Design review of a nanobody against a DUF488 family protein

The target is a DUF488 family protein from the Terrabacteria group, or possibly one domain of it. Its sequence is: MSILLRRIYDENKTLGGHRVLIDRVWPRGISKEDAELDEWLKEIAPSPDLRKWFNHDPAKFNTFKEAYRKEIKANSEAQSKIQELKAVAADKRLILLFGAKDKEHNHAVVLKEIIEDK

The site centres on an acidic loop, E36 to L41, flanked by helical residues K32, E33 and K42. It extends across G17, H18 and R19 to a helix face bearing K81, E84, A87, V88 and D91, with K92 just beyond.

The starting nanobody is: EVQLVESGGGVVQPGRSLRLSCAASGFTFSHYAMHWVRQAPGKGLEWIGNIKLSGRARYNPSLKSLVTISRDDSTNTLYLQMNSLRAEDTAIYYCARGIFYKGRIRYFTYWGKGTLVTVSS

The predicted pose of the binder on its target:
């Protein structure tokens, strides 16, 4: 599988592939023209309550991973999208775009693991 | 349930123009890139082009001079404008939500039943 995580605010130029924004809220200061998205999957993002509780705290990341995985498992639309993303990643570059500053402790990391069956 | 319904097909004389529509329902249309593909009699599927969320379209180089793809997110409608039609443009035309890669449909989760365009004098 070819899955890349890109912080949308850090792109100097858009990387080619199937470009999917996985944040619930549109990134401030980024135009649709500059993002060059193929999909905006806001429904796959962590719930507002989970995101607020997590608040980018690395100490909470393991608990956050478990909670986010449960949210996805309980959401049939999210599960269907995971299967579609697996098929994409098997054939071409899948790019998961996110806004979070912490590149190691965010929902994109967890979603990549889910798509990769880890 | 996701639905895609193509319309606007019919019999048209060579050299004329035709505009096809695709009505989308059951999903947030403005959040997905959309595609047009066609299948001529006895042929495989041919990717026509796509249109991203931004409204920027990309085309199969062999068809670029013939077609224009547009979208209206306020009415959940995808359009295909075809100009200077030729007999070889006779095909069933489909809209799709998914991925088309290197001349083959890879990951079209949803597509319509198509609309037939016949170019004949």
């Amino acid at each position: 599988m070819s899955i890349l995580l890109r912080r949308i605010y850090d792109e100097n130029k858009t990387l080619g592939g199937h470009r999917v924004l996985i944040d619930r809220v549109w990134p401030r200061g980024i135009s649709k023209e500059d993002a060059e998205l193929d999909e905006w999957l806001k429904e796959i993002a962590p719930s507002p309550d989970l995101r607020k509780w997590f608040n980018h705290d690395p100490a909470k990341f393991n608990t956050f991973k478990e909670a986010y995985r449960k949210e996805i498992k309980a959401n049939s639309e999210a599960q269907s999208k995971i299967q579609e993303l697996k098929a994409v990643a098997a054939d071409k570059r899948l790019i998961l775009l996110f806004g979070a500053k912490d590149k190691e402790h965010n929902h994109a990391v967890v979603l990549k693991e889910i798509i990769e069956d880890k | 349930e996701v639905q895609l319904v193509e319309s606007g097909g019919g019999v048209v004389q060579p050299g004329r123009s035709l505009r096809l529509s695709c009505a989308a329902s059951g999903f947030t249309f403005s959040h997905y890139a959309m595609h047009w593909v066609r299948q001529a009699p006895g042929k495989g599927l041919e990717w026509i082009g796509n249109i991203k969320l931004s409204g920027r379209a990309r085309y199969n180089p062999s068809l670029k001079s013939l077609v224009t793809i547009s979208r209206d997110d306020s009415t959940n409608t995808l359009y295909l404008q075809m100009n200077s039609l030729r007999a070889e443009d006779t095909a069933i035309y489909y809209c799709a939500r998914g991925i088309f890669y290197k001349g083959r449909i890879r990951y079209f989760t949803y597509w319509g039943k198509g609309t037939l365009v016949t170019v004949s004098s």

Positions are numbered sequentially along each chain, not by an antibody scheme. All structures and outcomes here are computed, and experiments might show otherwise.

At the start, binder H31 and A33 in CDR1 form backbone hydrogen bonds with target W40 and D38. In CDR2, binder K52 and R56 form salt bridges with target D38 and E36, while binder L53 lies along the same loop. In CDR3, binder I99 rests against target H18 and V88, and binder R106 pairs with target D91. Each design is made from, and compared with, the best one so far, called the template.

The first design changes H to E at position 31 and is predicted to bind worse. Binder H31 lies against target W40 and K42. The glutamate keeps the backbone bond and the contact with W40, and meets K42 through a salt bridge. A charge pair with a flexible lysine may repay too little of the cost of stripping water from the carboxylate.

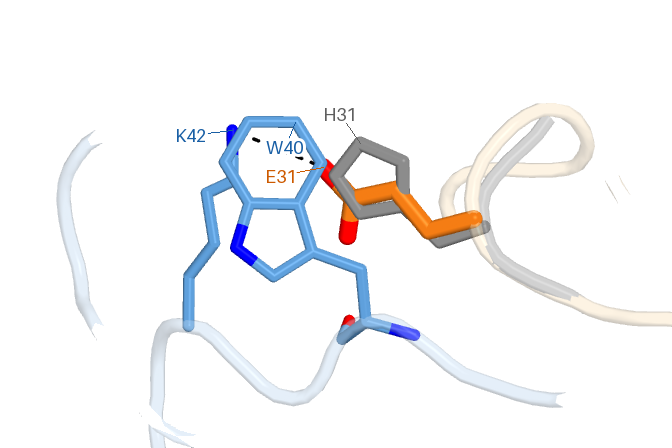
H to E at position 31 is shown with the old side chain in gray, the new one in orange and target W40 and K42 in blue. Throughout, dashed lines are the polar contacts of just the one model drawn; a bond that most other predictions lack is treated as absent in the text.

Combining Y to Q at position 32 with S to H at position 54 ranks worse. The glutamine retains the tyrosine's contact with target E39 and adds a hydrogen bond to it. The histidine reaches target E33 and E36 as well as K32, which the serine already touches, but binder R56 loses its salt bridge with E36. That loss may outweigh the gains, though neither mutation can be blamed alone.

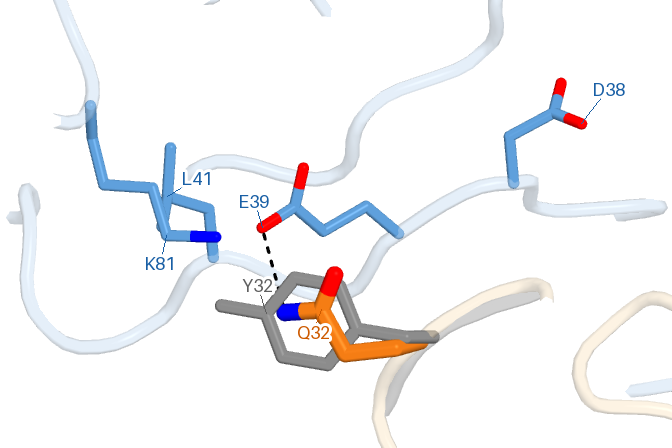
Y to Q at position 32 is shown with target D38, E39, L41 and K81.

For K to L at position 52, the predicted effect is negative. The lysine forms a salt bridge with target D38 and a hydrogen bond to the backbone of target E36, whereas leucine only leans against E36. New contacts from binder Y32 to target K81 and binder S54 to target E33 apparently do not compensate. This acidic loop seems to favor a positively charged hydrogen bond donor.

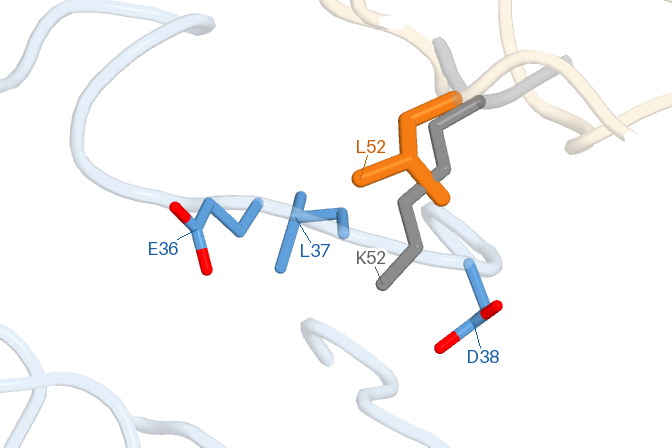
K to L at position 52 appears beside target E36, L37 and D38.

The design with K to R at position 52 and T to Y at position 109 is predicted to bind better and becomes the template. Arginine keeps the salt bridge with target D38, adds contact with target L37, and donates a hydrogen bond to the backbone of target G17 instead of E36. Its longer reach and broad guanidinium group offer a plausible explanation. Neither side chain at CDR3 position 109 has a consistent target contact at this stage, but the paired mutations leave the credit unassigned.

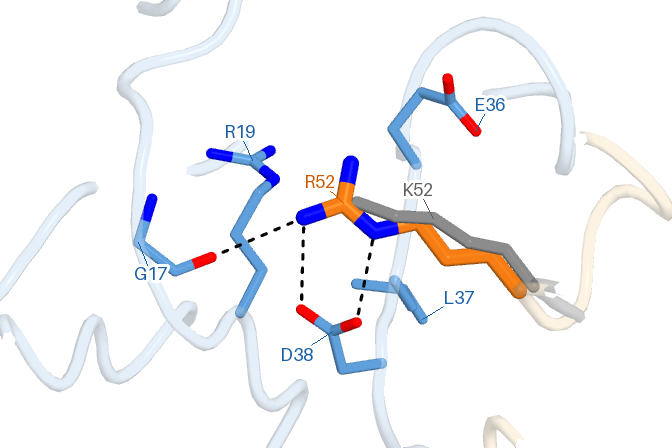
K to R at position 52 is shown among target G17, R19, E36, L37 and D38.

With S to R at position 54, predicted affinity falls sharply. In this template the serine donates a hydrogen bond to target E36. Arginine instead lies against target K32 and E33, and binder R56 loses its salt bridge with E36, although binder Y107 gains contacts with target A87 and D91. The same bridge disappears in the design with histidine here, which suggests that bulk at 54 disturbs its neighbour.

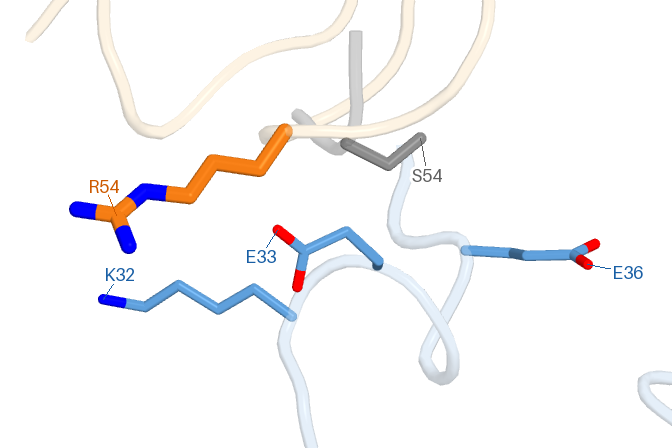
S to R at position 54 is shown with target K32, E33 and E36.

Changing R to E at position 56 ranks far worse. The salt bridge with target E36 gives way to a close approach of negative charges, a likely source of repulsion. Binder R52 also loses its hydrogen bond to target G17, and binder L53 loses the backbone bond it makes to target L37 in the template. CDR3 gains hydrogen bonds to the target helix, but these seem a poor exchange for a loosened CDR2.

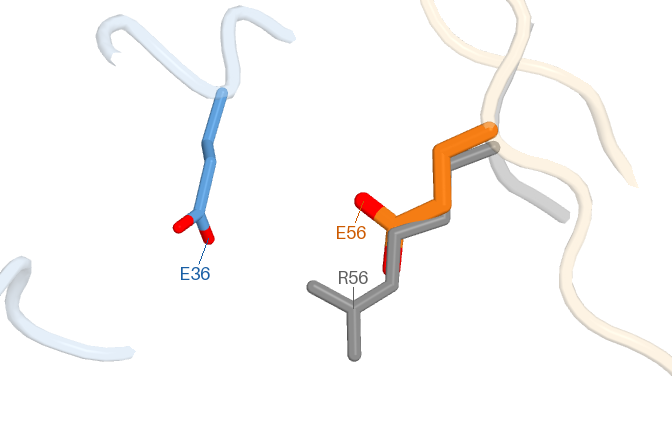
R to E at position 56 appears next to target E36.

The mutation L to Y at position 53 is predicted to bind far worse. Leucine fits against target L37, D38 and E39 while its backbone bonds to L37. With tyrosine, the nanobody cannot be placed reliably, so there are no new contacts to interpret. The ring may be too large for this spot.

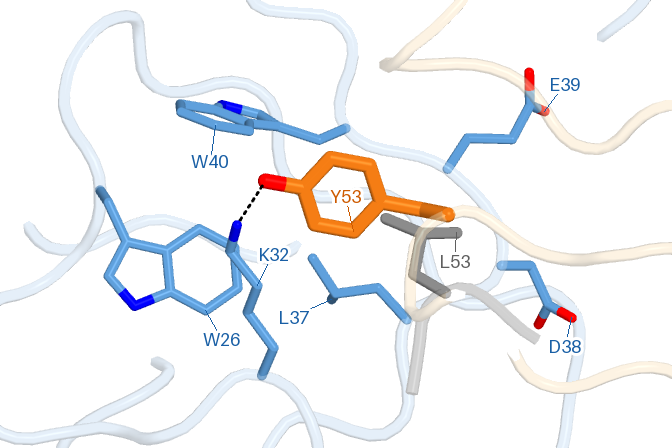
L to Y at position 53 is shown with target W26, K32 and L37 through W40.

Predicted affinity rises with I to V at position 99, and the mutation is carried forward. In the template, isoleucine only grazes target V88 and K92. Valine settles against both and against target H18, while binder Y107 gains contact with target A87. Removing a carbon may let CDR3 sit closer to this partly hydrophobic patch, so that a smaller side chain makes fuller contact.

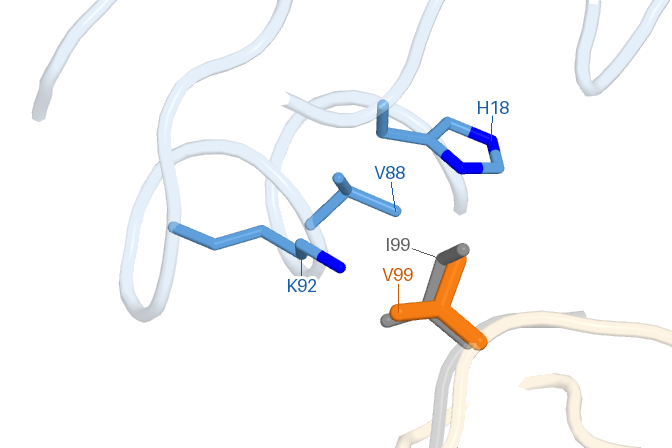
I to V at position 99 is shown with target H18, V88 and K92.

The design with Y to S at position 101 ranks better and takes over as the template. The tyrosine in this CDR3 position lies across target D91 and K92, whereas serine forms a hydrogen bond to D91. A short hydroxyl-bearing side chain probably suits the charged end of the helix more than an aromatic ring does.

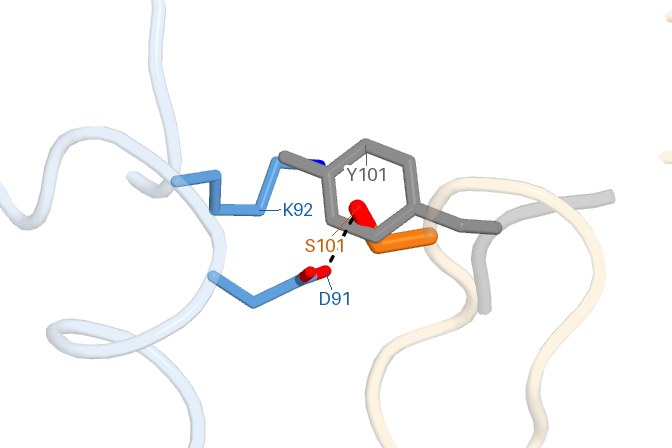
Y to S at position 101 appears beside target D91 and K92.

For L to F at position 53, the predicted effect is strongly negative. Phenylalanine still touches target L37 and E39 and reaches target W26 and K32, but gives up the backbone bond to L37 and the contact with D38. Binder R52 loses its bond to target G17 and its close fit against D38, and binder R106 loses its salt bridge with target D91. Taken with the tyrosine result, this suggests that a ring here wedges CDR2 away from the loop.

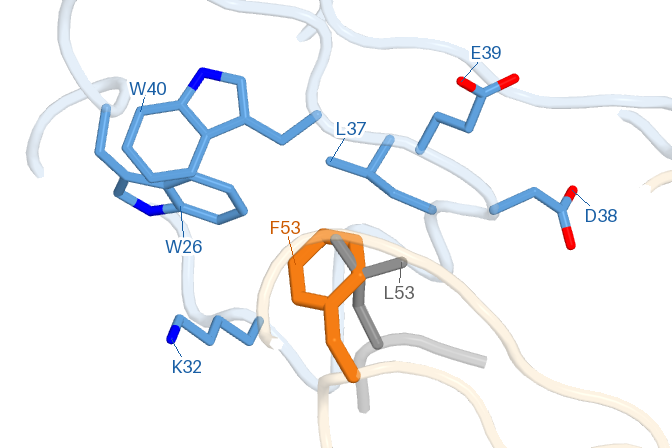
L to F at position 53 is shown with target W26, K32 and L37 through W40.

Changing R to A at position 52 makes predicted affinity fall steeply. In the current template, arginine forms salt bridges with target E36 and D38, bonds to the backbone of G17 and rests against L37 and D38. Alanine scarcely reaches L37. The backbone bond from binder L53 and the salt bridge from binder R106 also go, despite gains such as a hydrogen bond from binder Y32 to target E39. The arginine appears to steady the interface beyond its own contacts.

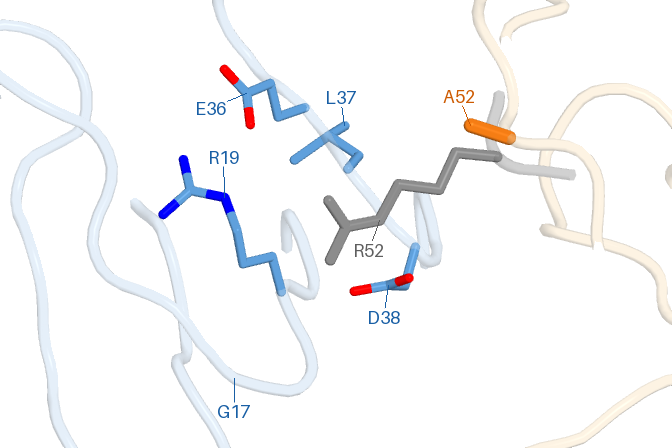
R to A at position 52 is shown among target G17, R19, E36, L37 and D38.

The design with H to Y at position 31 ranks about the same, so the template keeps histidine. Tyrosine reproduces the backbone bond to target W40 and the contacts with W40 and K42, while binder R56 adds contact with target E36. Either ring seems able to cover this surface, which fits the poorer result for glutamate.

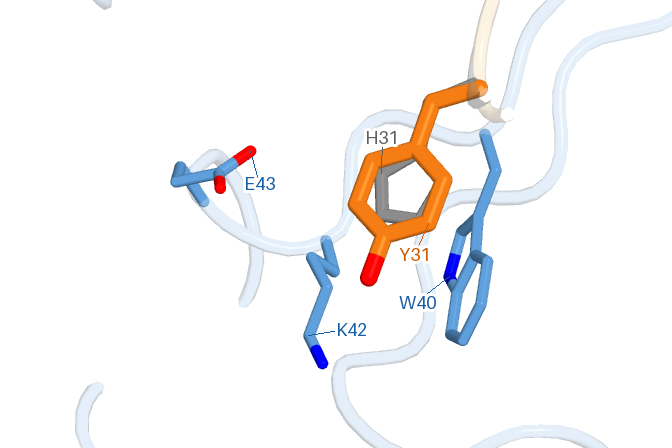
H to Y at position 31 appears with target W40, K42 and E43.

With R to L at position 52, the nanobody is predicted to bind worse. Leucine touches target E36 but cannot replace the salt bridges or the hydrogen bond to target G17. Binder L53 again loses its backbone bond to target L37, while binder S54 gains contact with target E33. The penalty is milder than for alanine, perhaps because leucine fills some of the vacated space.

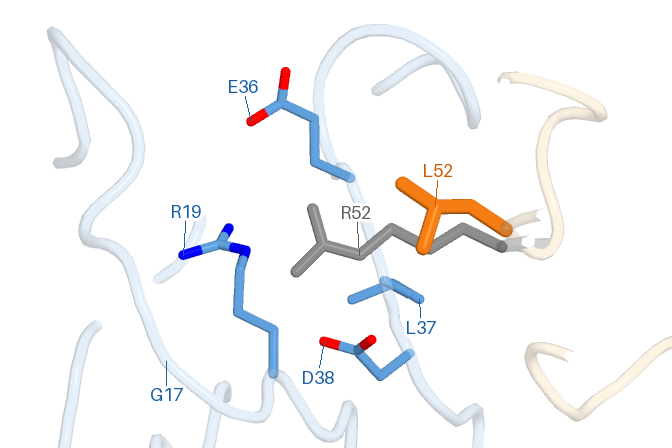
R to L at position 52 is shown among target G17, R19, E36, L37 and D38.

The predicted effect of Y to F at position 107 is positive, and the mutation joins the template. The tyrosine in this CDR3 position has no consistent target contact in the preceding template, whereas phenylalanine lies against target A87, V88 and D91. Binder K102 also comes against D91 and bonds to its backbone. Without a hydroxyl that needs water or a partner, the ring may settle more readily onto the small nonpolar side chains of the helix.

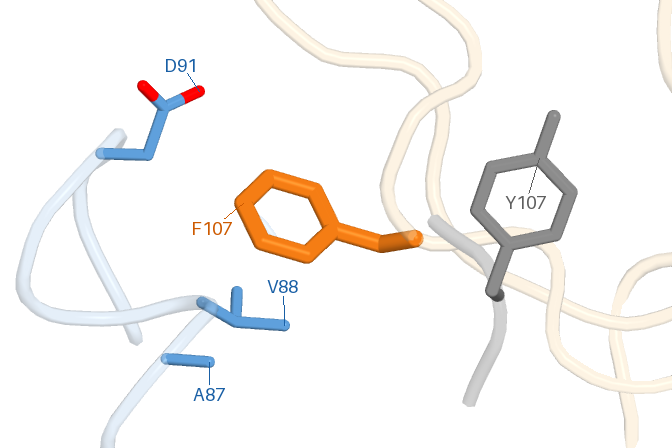
Y to F at position 107 is shown with target A87, V88 and D91, with the old binder superimposed on the new pose.

Changing S to Y at position 101, which restores the starting residue, ranks far worse. Tyrosine touches target D91 but lacks the serine's hydrogen bond, and binder K102 loses both its contact with D91 and its bond to that backbone. This agrees with the earlier comparison and suggests that serine also leaves room for its neighbour to approach.

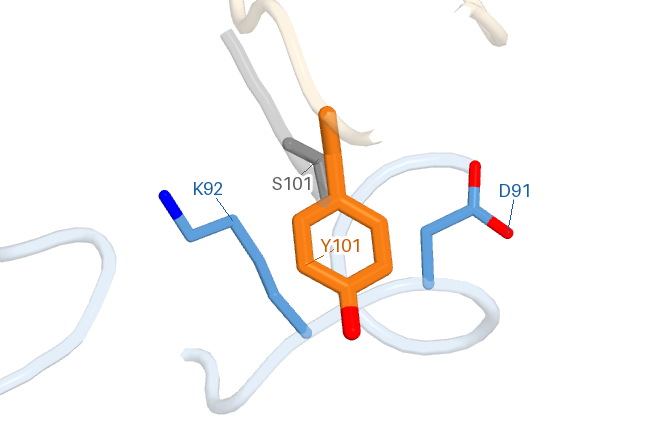
S to Y at position 101 appears beside target D91 and K92.

When L to Y at position 53 is made on the current template, predicted affinity again falls sharply. Leucine still has its backbone bond to target L37 and its fit along L37, D38 and E39, while the tyrosine design yields no trustworthy arrangement of the complex. The intervening CDR3 changes do not appear to make a ring here any more tolerable.

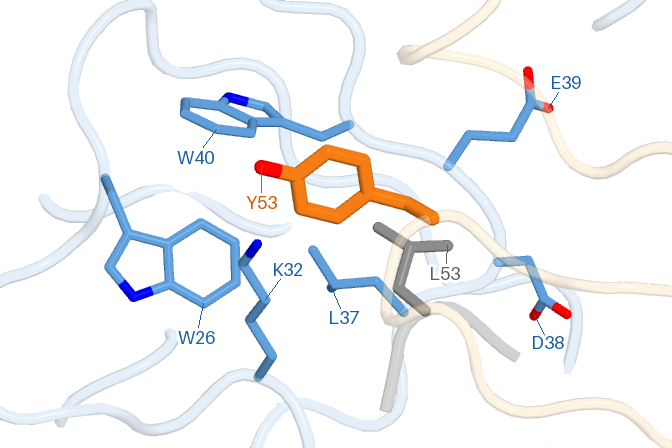
L to Y at position 53 appears among target W26, K32 and L37 through W40.

The design with F to D at position 107 is predicted to bind far worse. The ring's contacts with target A87, V88 and D91 vanish, and aspartate finds no lasting partner. It probably fails both by leaving a nonpolar patch uncovered and by offering negative charge to a helix that already carries target E84 and D91.

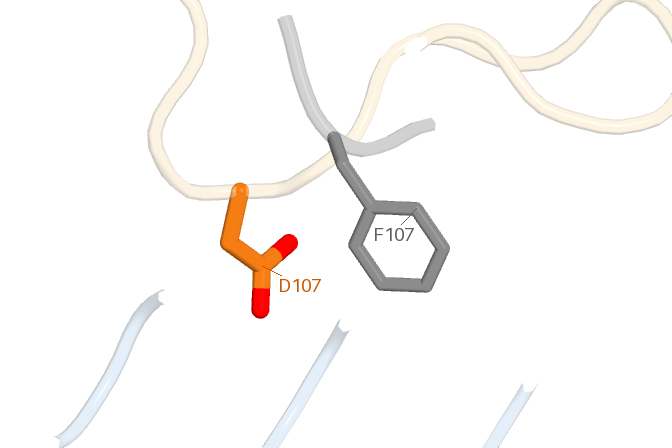
F to D at position 107 is shown with the old binder superimposed on the new pose and no target residue near enough to draw.

For V to L at position 99, the predicted effect is strongly negative. Valine sits against target H18 and V88, while leucine only brushes V88 and K92. Binder F100 loses a backbone hydrogen bond with target K92, and binder K102 loses its hold on target D91. Since isoleucine also ranks below valine, the likely limit is size, with an extra carbon keeping the neighbouring CDR3 residues from seating.

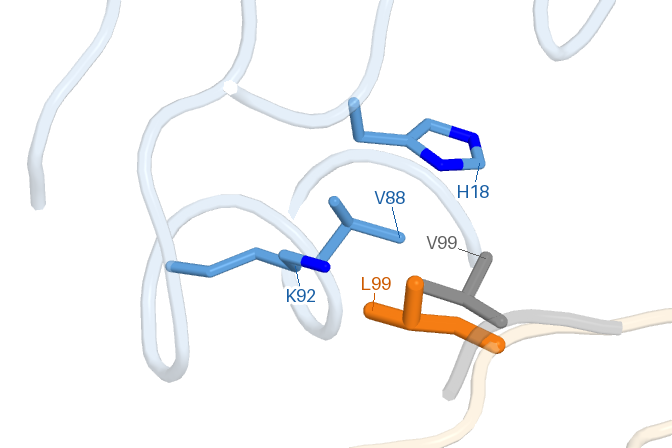
V to L at position 99 is shown with target H18, V88 and K92.

The best design carries K to R at position 52, I to V at position 99, Y to S at position 101, Y to F at position 107 and T to Y at position 109. It ranks far better than the start, and its interface is modelled with confidence. Its sequence is: EVQLVESGGGVVQPGRSLRLSCAASGFTFSHYAMHWVRQAPGKGLEWIGNIRLSGRARYNPSLKSLVTISRDDSTNTLYLQMNSLRAEDTAIYYCARGVFSKGRIRFFYYWGKGTLVTVSS

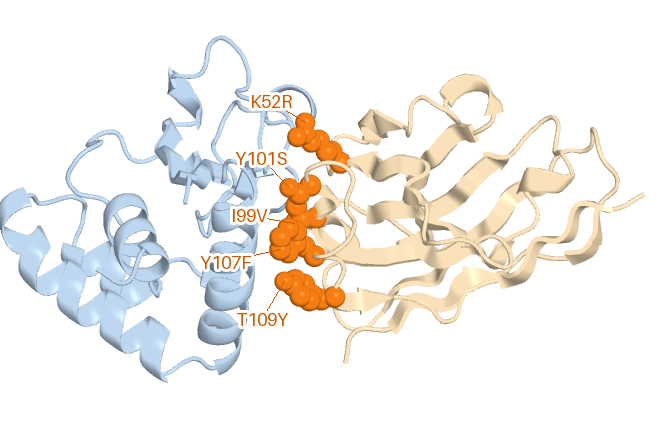
The whole final complex is shown with the target in pale blue, the binder in pale orange and the side chains that differ from the start as orange spheres.

Along the target's acidic loop, the predictions favor backbone pairing supported by well-placed positive charge. Binder H31, A33 and L53 form backbone bonds with target W40, D38 and L37. Binder position 52 does best with arginine, which reaches target G17, E36 and D38, although its advantage over lysine is seen only together with binder Y109. Position 56 favors arginine facing target E36, position 53 favors leucine, and position 31 accepts histidine or tyrosine. Serine remains the preferred residue at 54, where even a positive arginine ranks far worse.

Along the helix, the predictions favor a compact, close-fitting CDR3: valine at 99 against target H18 and V88, serine at 101 bonded to target D91, and phenylalanine at 107 over target A87 and V88. Binder K102, R104 and R106 also gather around target D91, and binder Y109 touches target E84 in the final complex, but their separate contributions are untested. So is the effect of binder R97 lying near the similarly charged target K81.

The predictions argue against aromatic rings at binder positions 53 and 101, larger side chains at 54 and 99, uncharged replacements at 52, and acidic residues at 31, 56 and 107. They favor side chains that fit while preserving their neighbours' backbone bonds and salt bridges over those that simply reach more of the target.